Researcher: The starting design is a nanobody against bacterial acyl carrier protein.

Nanobody: QVQLQESGGGSVQAGGSLKLSCAASGRTSSISAMGWFRQAPGQDREFVATISWSGRPRYADSVKGRFTISRDNAKNTGYLQMNSLKPEDTAVYYCAAVTTFGGRGLIFNIYWGQGTQVTVSS

Target: MTRDDIMEKVVEVLEDALGADPEDIVPAASLTADLDAESIDFLDIVFKLEQTFGFKVGQGELFPENMTDNEEWVQGDDITEAGMAMLQEKLPHVDLTPVIESKKVSKLAGIVTVDSIVNFVERKLDAAG

Here is the predicted structure of the unmutated complex.
Amino acid sequence: MTRDDIMEKVVEVLEDALGADPEDIVPAASLTADLDAESIDFLDIVFKLEQTFGFKVGQGELFPENMTDNEEWVQGDDITEAGMAMLQEKLPHVDLTPVIESKKVSKLAGIVTVDSIVNFVERKLDAAG
Amino acid sequence: QVQLQESGGGSVQAGGSLKLSCAASGRTSSISAMGWFRQAPGQDREFVATISWSGRPRYADSVKGRFTISRDNAKNTGYLQMNSLKPEDTAVYYCAAVTTFGGRGLIFNIYWGQGTQVTVSS
């Protein structure tokens, strides 16, 4: 499956899950800032990706989750060095530059883009062989 | 920081109905969405239904028209009304809740209940 094939299917998933116009679902679009994704939509997106591509998405694999309950990773609004290492290990599909520079939890809000989703799918399919 | 307890499971004959409840406790003011997933023996956990803070529901195709998700924000409780039950609906049903921080789309925490068994016999 080529990257273009993956993009086409991801656009369909996002259109269905978010009600967004396909014209707005471009690689640089932030799911939250540009496509109006809400928290529940991320759960639905994960499920639809699993069904569309036939893989499982583990906890915290696609987007950061359960970070603010872990004092080893987050202290107030600040991400610790351990938390930053965890993000970089778990989210290789995401450009973490804004979070790395700021070290603030709030900078995670818009970090996941359409391109992030496509990168994630590509990596999962390559790992499956 | 959020605990979920499912209830309302049990055994019913095909064509029957059950209503599941999911009571949330702890720091429930940040719950932005609730959902139901299920897992049959030897199967992966699958999506059943979700409901957003605004009350917009979504359903898996296999349950659409038969199941209704709802929530009572005052009681911090979600519900799944399951009608026209089929043997294929037999599974452990898990409640999920999503909390958000710092507004819409900040990455969120997901909490799961321990599950309630639903058995539908022919």

How does it sit?

Modeller: All structures and binding outcomes here are computed, not measured. Numbering runs sequentially along each chain, without an antibody scheme. CDR3 dominates, lying against target Phe42, Leu43 and the loop from Phe63 to Asp69. CDR1 and CDR2 meet the target helix around Ile40.

Researcher: The first round makes the binder swaps Val98Trp and Ile110Asp in CDR3. Both old residues touch target Leu43, and Ile110 also meets target Glu65 and Asn66. Is the variant better, worse or the same?

Modeller: Worse in the prediction, so the starting design stays. No reliable pose emerges. Tryptophan may be too bulky, and aspartate may repel target Glu65.

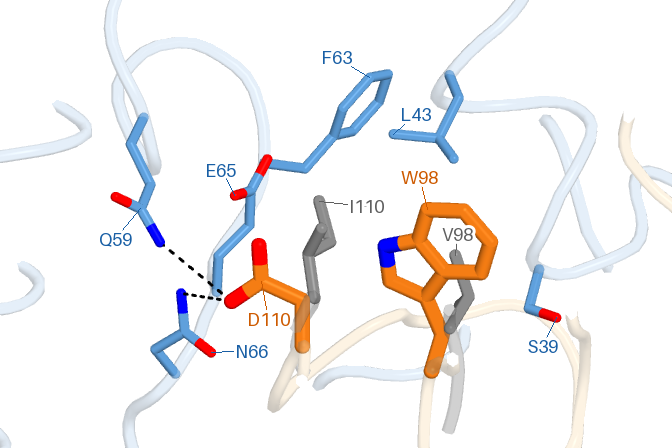
Ile110Asp and Val98Trp near target Leu43 and Glu65, with old side chains gray, new ones orange and target residues blue. Throughout, dashed lines are the polar contacts of just the one model drawn; some don't hold up in repeat predictions, and the text doesn't count them.

Researcher: Take Thr50Tyr in CDR2 and Asn109Trp in CDR3. The threonine rests on target Ile40; the asparagine hydrogen-bonds to target Asn66, Met67 and Thr68. What is the net effect?

Modeller: A predicted loss in binding, and neither is kept. The binder's placement is uncertain, but large rings plausibly crowd both sites and disrupt the asparagine's bonds.

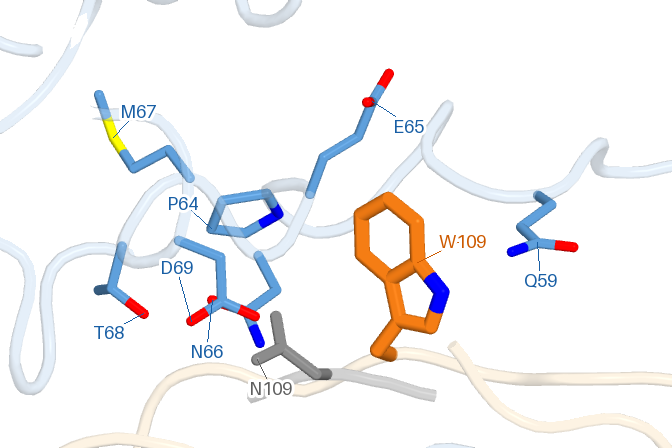
Asn109Trp beside target Asn66, Met67 and Thr68.

Researcher: Ser52Thr changes a CDR2 residue grazing target Glu38 and Ile40, and Val98Thr changes the valine on target Leu43. Which binds more tightly, this variant or the start?

Modeller: The variant is predicted to, and becomes the best design so far. Thr52 leans on target Glu38, while Thr98 touches target Ile40 and hydrogen-bonds to Ser39. Framework Phe37 and Trp112 gain contact with target Phe47, though binder Arg56 loses its salt bridge to target Asp41. Adding a hydroxyl while keeping valine's shape may help.

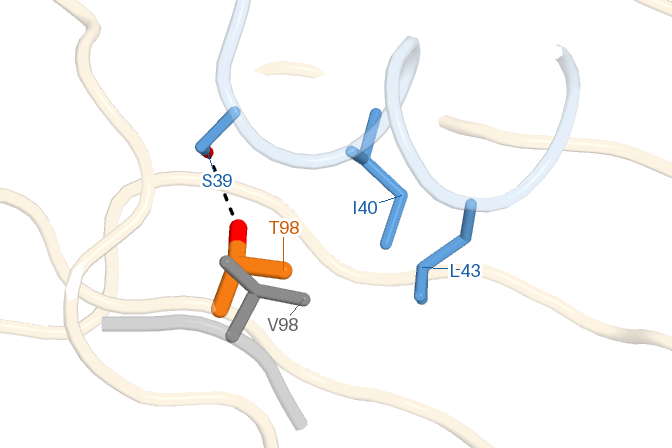
Val98Thr among target Ser39, Ile40 and Leu43.

Researcher: Now come Arg27Leu, Thr50Asn, Ala96Tyr and Phe101Gly. Arg27 in CDR1 has no steady partner, and Thr50 touches target Ile40. In CDR3, Ala96 grazes target Ile40 and Leu43, and Phe101 covers target Thr68, Asp77 and Val105. Tighter or looser?

Modeller: Far looser, as modelled, so all are dropped. With no dependable pose, I can only suspect the loss of one ring and the forcing of another into a small space.

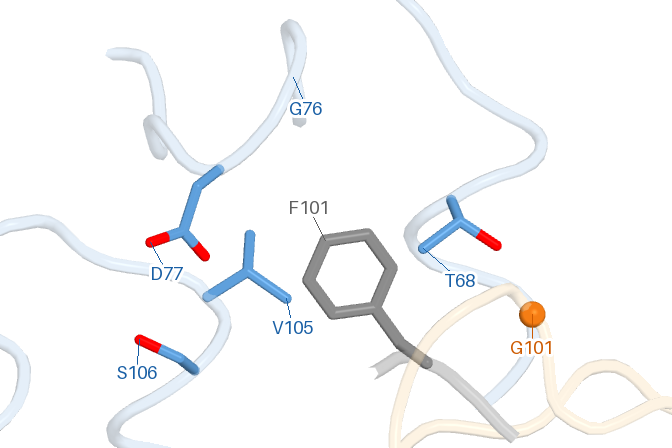
Phe101Gly near target Thr68, Asp77 and Val105.

Researcher: How do Ala33Ser in CDR1 and the reversion Thr98Val look? Both old residues contact target Ile40, and the threonine bonds to target Ser39.

Modeller: Poor; predicted binding deteriorates, and the pair is set aside. Both still touch target Ile40, but target Ser39 loses its hydrogen bonds to binder positions 98 and 32, a possible cause.

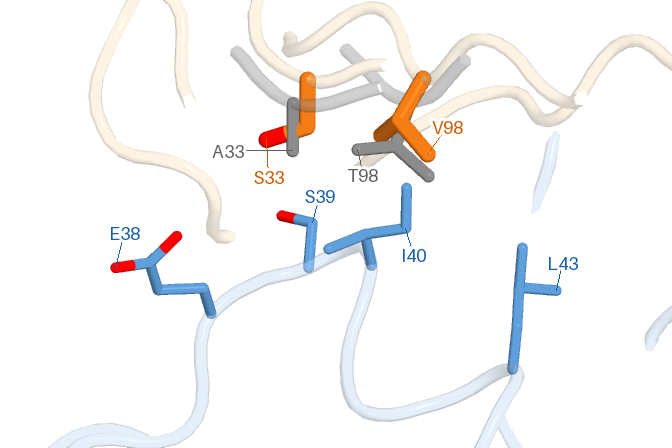
Thr98Val and Ala33Ser beside target Ser39 and Ile40.

Researcher: Ala33Ser, at the target Ile40 contact, returns with Leu106Gly and Ile110Ser in CDR3. The leucine touches target Ala109, the isoleucine target Leu43, Phe63 and Glu65. Better, worse or the same as the best design so far?

Modeller: Far better by prediction, and all three carry forward. Ser110 hydrogen-bonds to target Glu65, keeping the Leu43 contact and a backbone bond to target Asn66. Ser33 stays on target Ile40, and Gly106 only skims the surface. A small hydroxyl probably suits the acidic neighbour, though glycine may also let the loop settle.

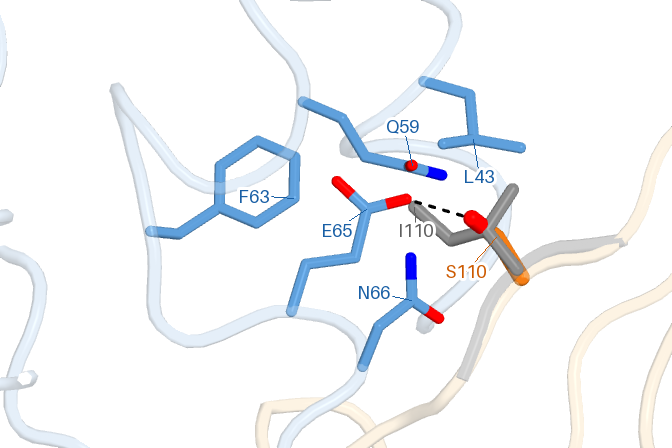
Ile110Ser with target Leu43, Glu65 and Asn66.

Researcher: What is the net effect of Arg56His, Asn109Ile and Ser110Asn? Arg56 in CDR2 currently forms a salt bridge with target Glu38. Asn109 bonds to target Asn66, Thr68 and Asp69, and Ser110 to target Glu65 and Asn66.

Modeller: A large computed loss, so nothing changes. There is no trustworthy pose to inspect, but isoleucine cannot replace asparagine's side-chain hydrogen bonds, which likely contributes.

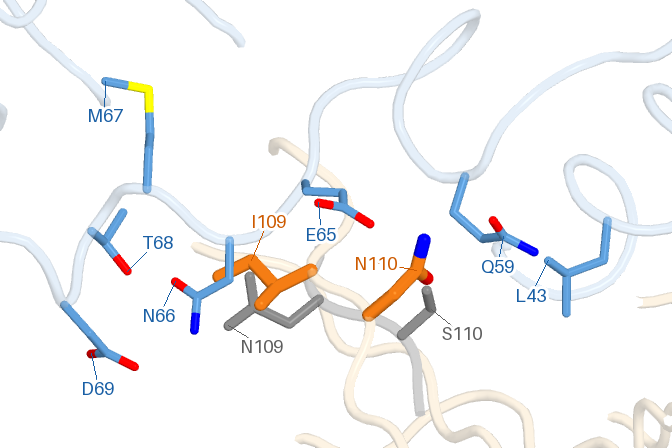
Asn109Ile and Ser110Asn along target Glu65, Asn66, Thr68 and Asp69.

Researcher: This round has Phe101Tyr, Gly102Arg, Arg104Leu and Ile107Val, all in CDR3. Phe101 lies on target Thr68, Gly76, Asp77 and Val105, and Gly102 has no regular contact. Arg104 brushes target Ala109, while Ile107 meets target Val105, Ser106, Leu108 and Ala109. Which design binds more tightly?

Modeller: The variant, in the prediction, so these swaps stay. Tyr101 keeps much of the ring packing and hydrogen-bonds to target Asp77, which Arg102 also touches. Leu104 rests on target Ser106 and Ala109, and Val107 on target Leu108 and Ala109. A donor and a positive charge plausibly suit that aspartate, but no swap is isolated.

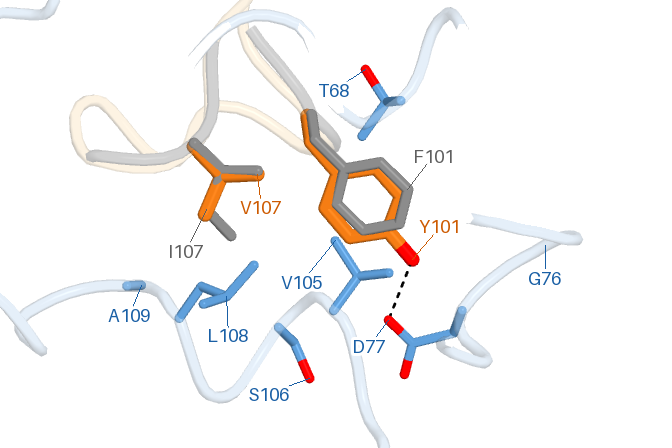
Phe101Tyr and Ile107Val near target Asp77, Val105, Leu108 and Ala109.

Researcher: Consider Arg56Lys, Arg102Asp and Tyr111Arg. Arg56 now lacks a steady partner, Arg102 touches target Asp77, and Tyr111 in CDR3 hydrogen-bonds to target Asp69. Tighter or looser?

Modeller: Looser is the prediction, and they are discarded. Arg111 forms a salt bridge with target Asp69, but Lys56 and Asp102 make no lasting contact. Placing an acid near target Asp77 may outweigh the new bridge.

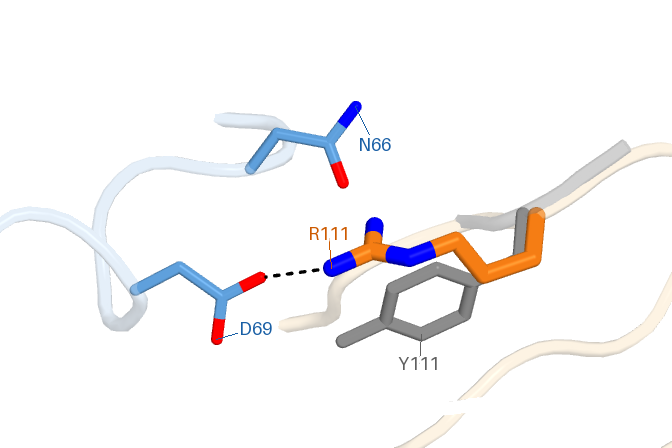
Tyr111Arg beside target Asn66 and Asp69.

Researcher: How do Ser33Ala, Thr98Val, Gly105Ala and Ser110Thr look? Ser33 touches target Ile40, Thr98 and Ser110 bond to target Ser39 and Glu65 respectively, and Gly105 in CDR3 skims the patch around target Thr32.

Modeller: Unremarkable, with predicted binding about unchanged, so the best design so far stands. Ala33 and Val98 touch target Ile40, and Thr110 preserves the bond to target Glu65. Ala105 reaches target Thr32, and binder Gly106 gains a backbone bond to target Ser39, perhaps offsetting the hydroxyl lost at 98.

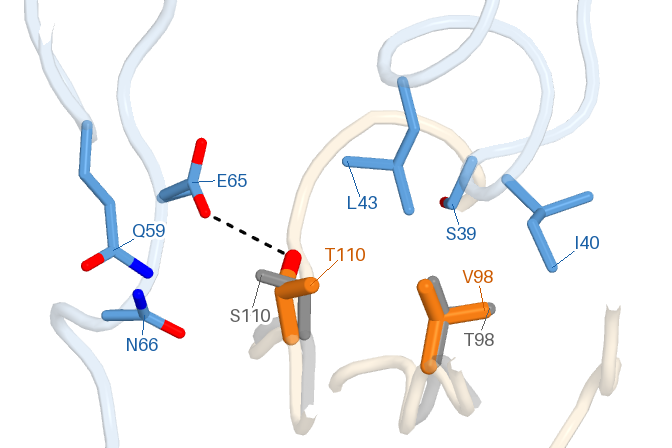
Ser110Thr and Thr98Val with target Ser39, Leu43 and Glu65.

Researcher: Next are Gly35Ser, Thr50Lys, Arg56Leu and Asn109Asp. Gly35 in CDR1 grazes target Ile40, Thr50 rests on it, Arg56 is free, and Asn109 bonds to target Thr68 and Asp69. Better, worse or the same?

Modeller: Worse, as computed, and none is retained. Ser35 touches target Ile40, Leu56 stays free, and Lys50 gains salt bridges to target Glu38 and Asp41. However, Asp109 sits close to target Asp69, and that repulsion may dominate.

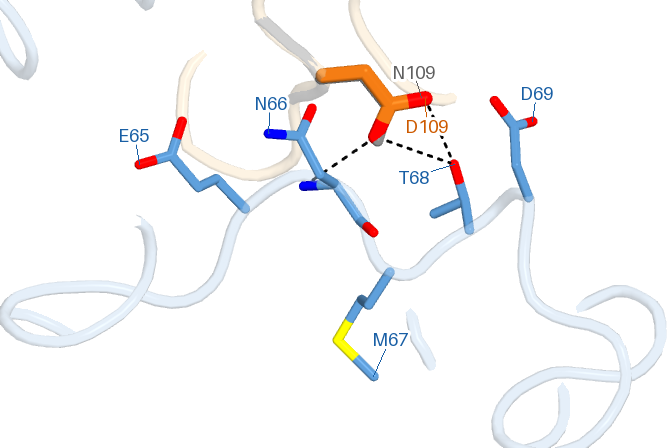
Asn109Asp near target Asn66, Thr68 and Asp69.

Researcher: What is the net effect of Ala96Thr and Tyr101Glu? The alanine just reaches target Ile40 and Leu43; the tyrosine spans target Thr68, Val105 and Ser106 and bonds to Asp77.

Modeller: A large predicted loss, so both are dropped. Thr96 remains marginal, while Glu101 merely brushes target Thr68. Trading a packed ring for a negative charge near target Asp77 is the likelier cause.

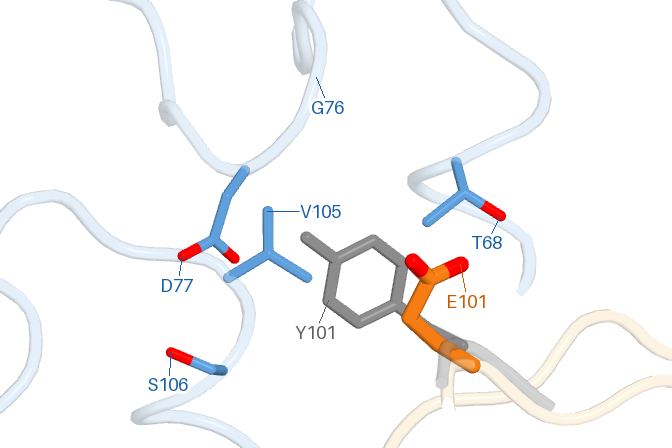
Tyr101Glu among target Thr68, Asp77 and Val105.

Researcher: Ser54Asp and Pro57Thr alter CDR2 residues without stable contacts, and Gly105Pro alters the glycine skimming target Thr32, Glu38, Ser39 and Phe42. Which binds more tightly, the variant or the best design so far?

Modeller: The variant is expected to, and it takes over. Pro105 settles against target Thr32 and Glu38, while Asp54 and Thr57 remain unengaged. Proline may add packing and stiffen the loop, though the others could act indirectly.

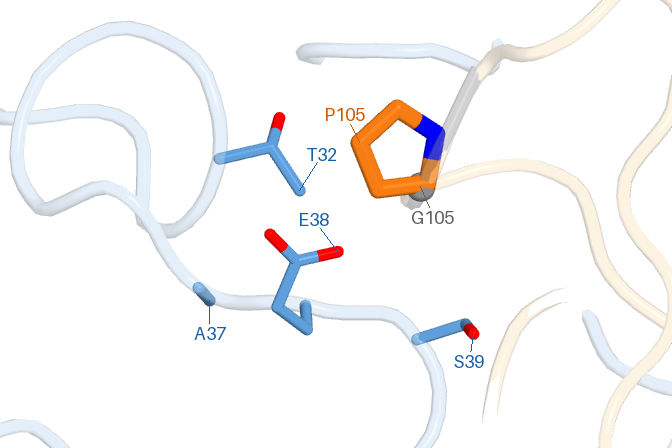
Gly105Pro beside target Thr32 and Glu38.

Researcher: Take Arg58Trp, Val107Asn and Ser110Ala. Arg58 in CDR2 lightly touches target Ala17 and Asp41, Val107 sits on target Leu108 and Ala109, and Ser110 bonds to target Glu65. Tighter or looser?

Modeller: Looser in the prediction, so these are left out. Trp58 finds no steady partner. Asn107 bonds to the backbone of target Val105 but leaves Leu108, and Ala110 loses the bond to target Glu65. Either loss could matter.

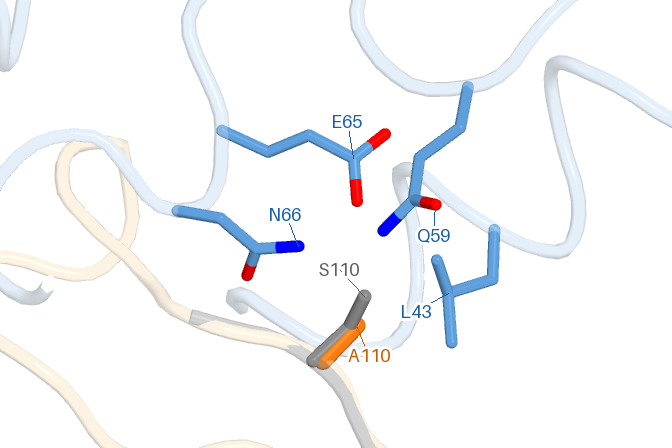
Ser110Ala with target Leu43, Glu65 and Asn66.

Researcher: How do Thr50Arg, Thr98Phe and Leu104Val look? Both threonines touch target Ile40, Thr98 bonds to target Ser39, and the leucine meets target Ser106 and Ala109.

Modeller: Very poor; modelled binding falls sharply, and none is kept. Arg50 and Val104 retain their positions' partners. Phe98 reaches target Leu43 but cannot make the side-chain bond to Ser39. Binder Ser33 also leaves target Ile40, and binder Tyr101 loses its bond to target Asp77, suggesting that added bulk shifts the interface.

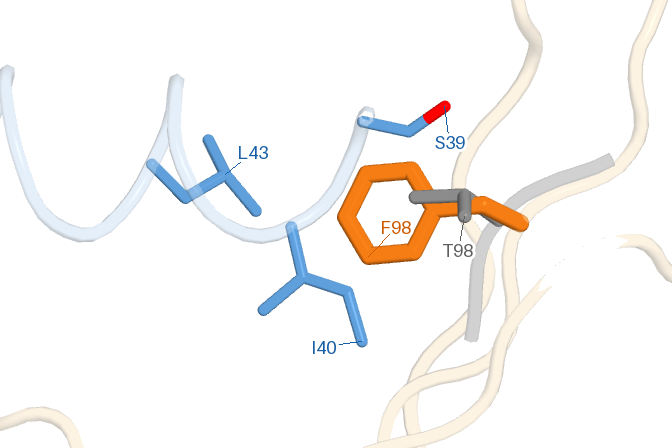
Thr98Phe among target Ser39, Ile40 and Leu43.

Researcher: Which design is best overall?

Modeller: The one from the round with Ser54Asp, Pro57Thr and Gly105Pro. It also carries Ala33Ser, Ser52Thr, Val98Thr, Phe101Tyr, Gly102Arg, Arg104Leu, Leu106Gly, Ile107Val and Ile110Ser. It is predicted to bind far better than the start, with a confidently modelled interface.

Its sequence: QVQLQESGGGSVQAGGSLKLSCAASGRTSSISSMGWFRQAPGQDREFVATITWDGRTRYADSVKGRFTISRDNAKNTGYLQMNSLKPEDTAVYYCAATTTYRGLPGVFNSYWGQGTQVTVSS

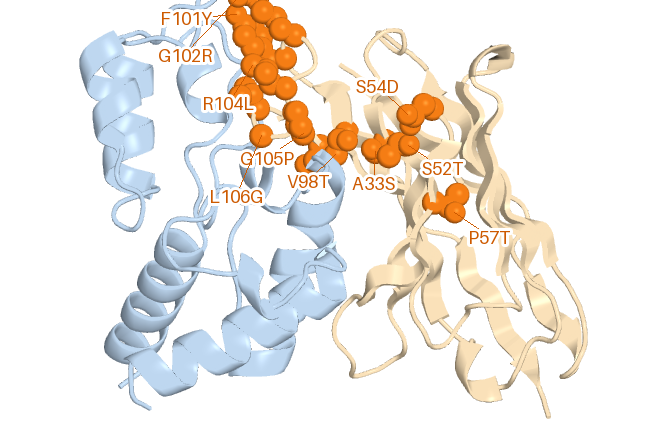
The final complex, with the target pale blue, the binder pale orange and side chains that differ from the start as orange spheres.

Researcher: What does this target want from a binder?

Modeller: The swaps came in groups, so individual preferences are inferences. The predictions favor compact, neutral hydrogen-bonding residues in CDR3: threonine at 98 for target Ser39, asparagine at 109 for target Thr68 and Asp69, and serine or perhaps threonine at 110 for target Glu65. Binder Phe108 packs against target Phe42 and Phe63 and pairs backbones with Asn66.

They also favor binder Tyr101 and Arg102 at target Asp77, nonpolar Leu104 and Val107 around target Ala109, and proline then glycine at binder positions 105 and 106. Small binder residues Ser33 and Thr50 meet target Ile40, while framework Phe37 and Trp112 cover target Leu43 and Phe47.

They disfavor large rings at binder position 98, replacing binder Thr50 or Asn109, and acids at binder positions 101, 102, 109 and 110, which face the target's own acids. A new salt bridge alone does not guarantee a predicted gain.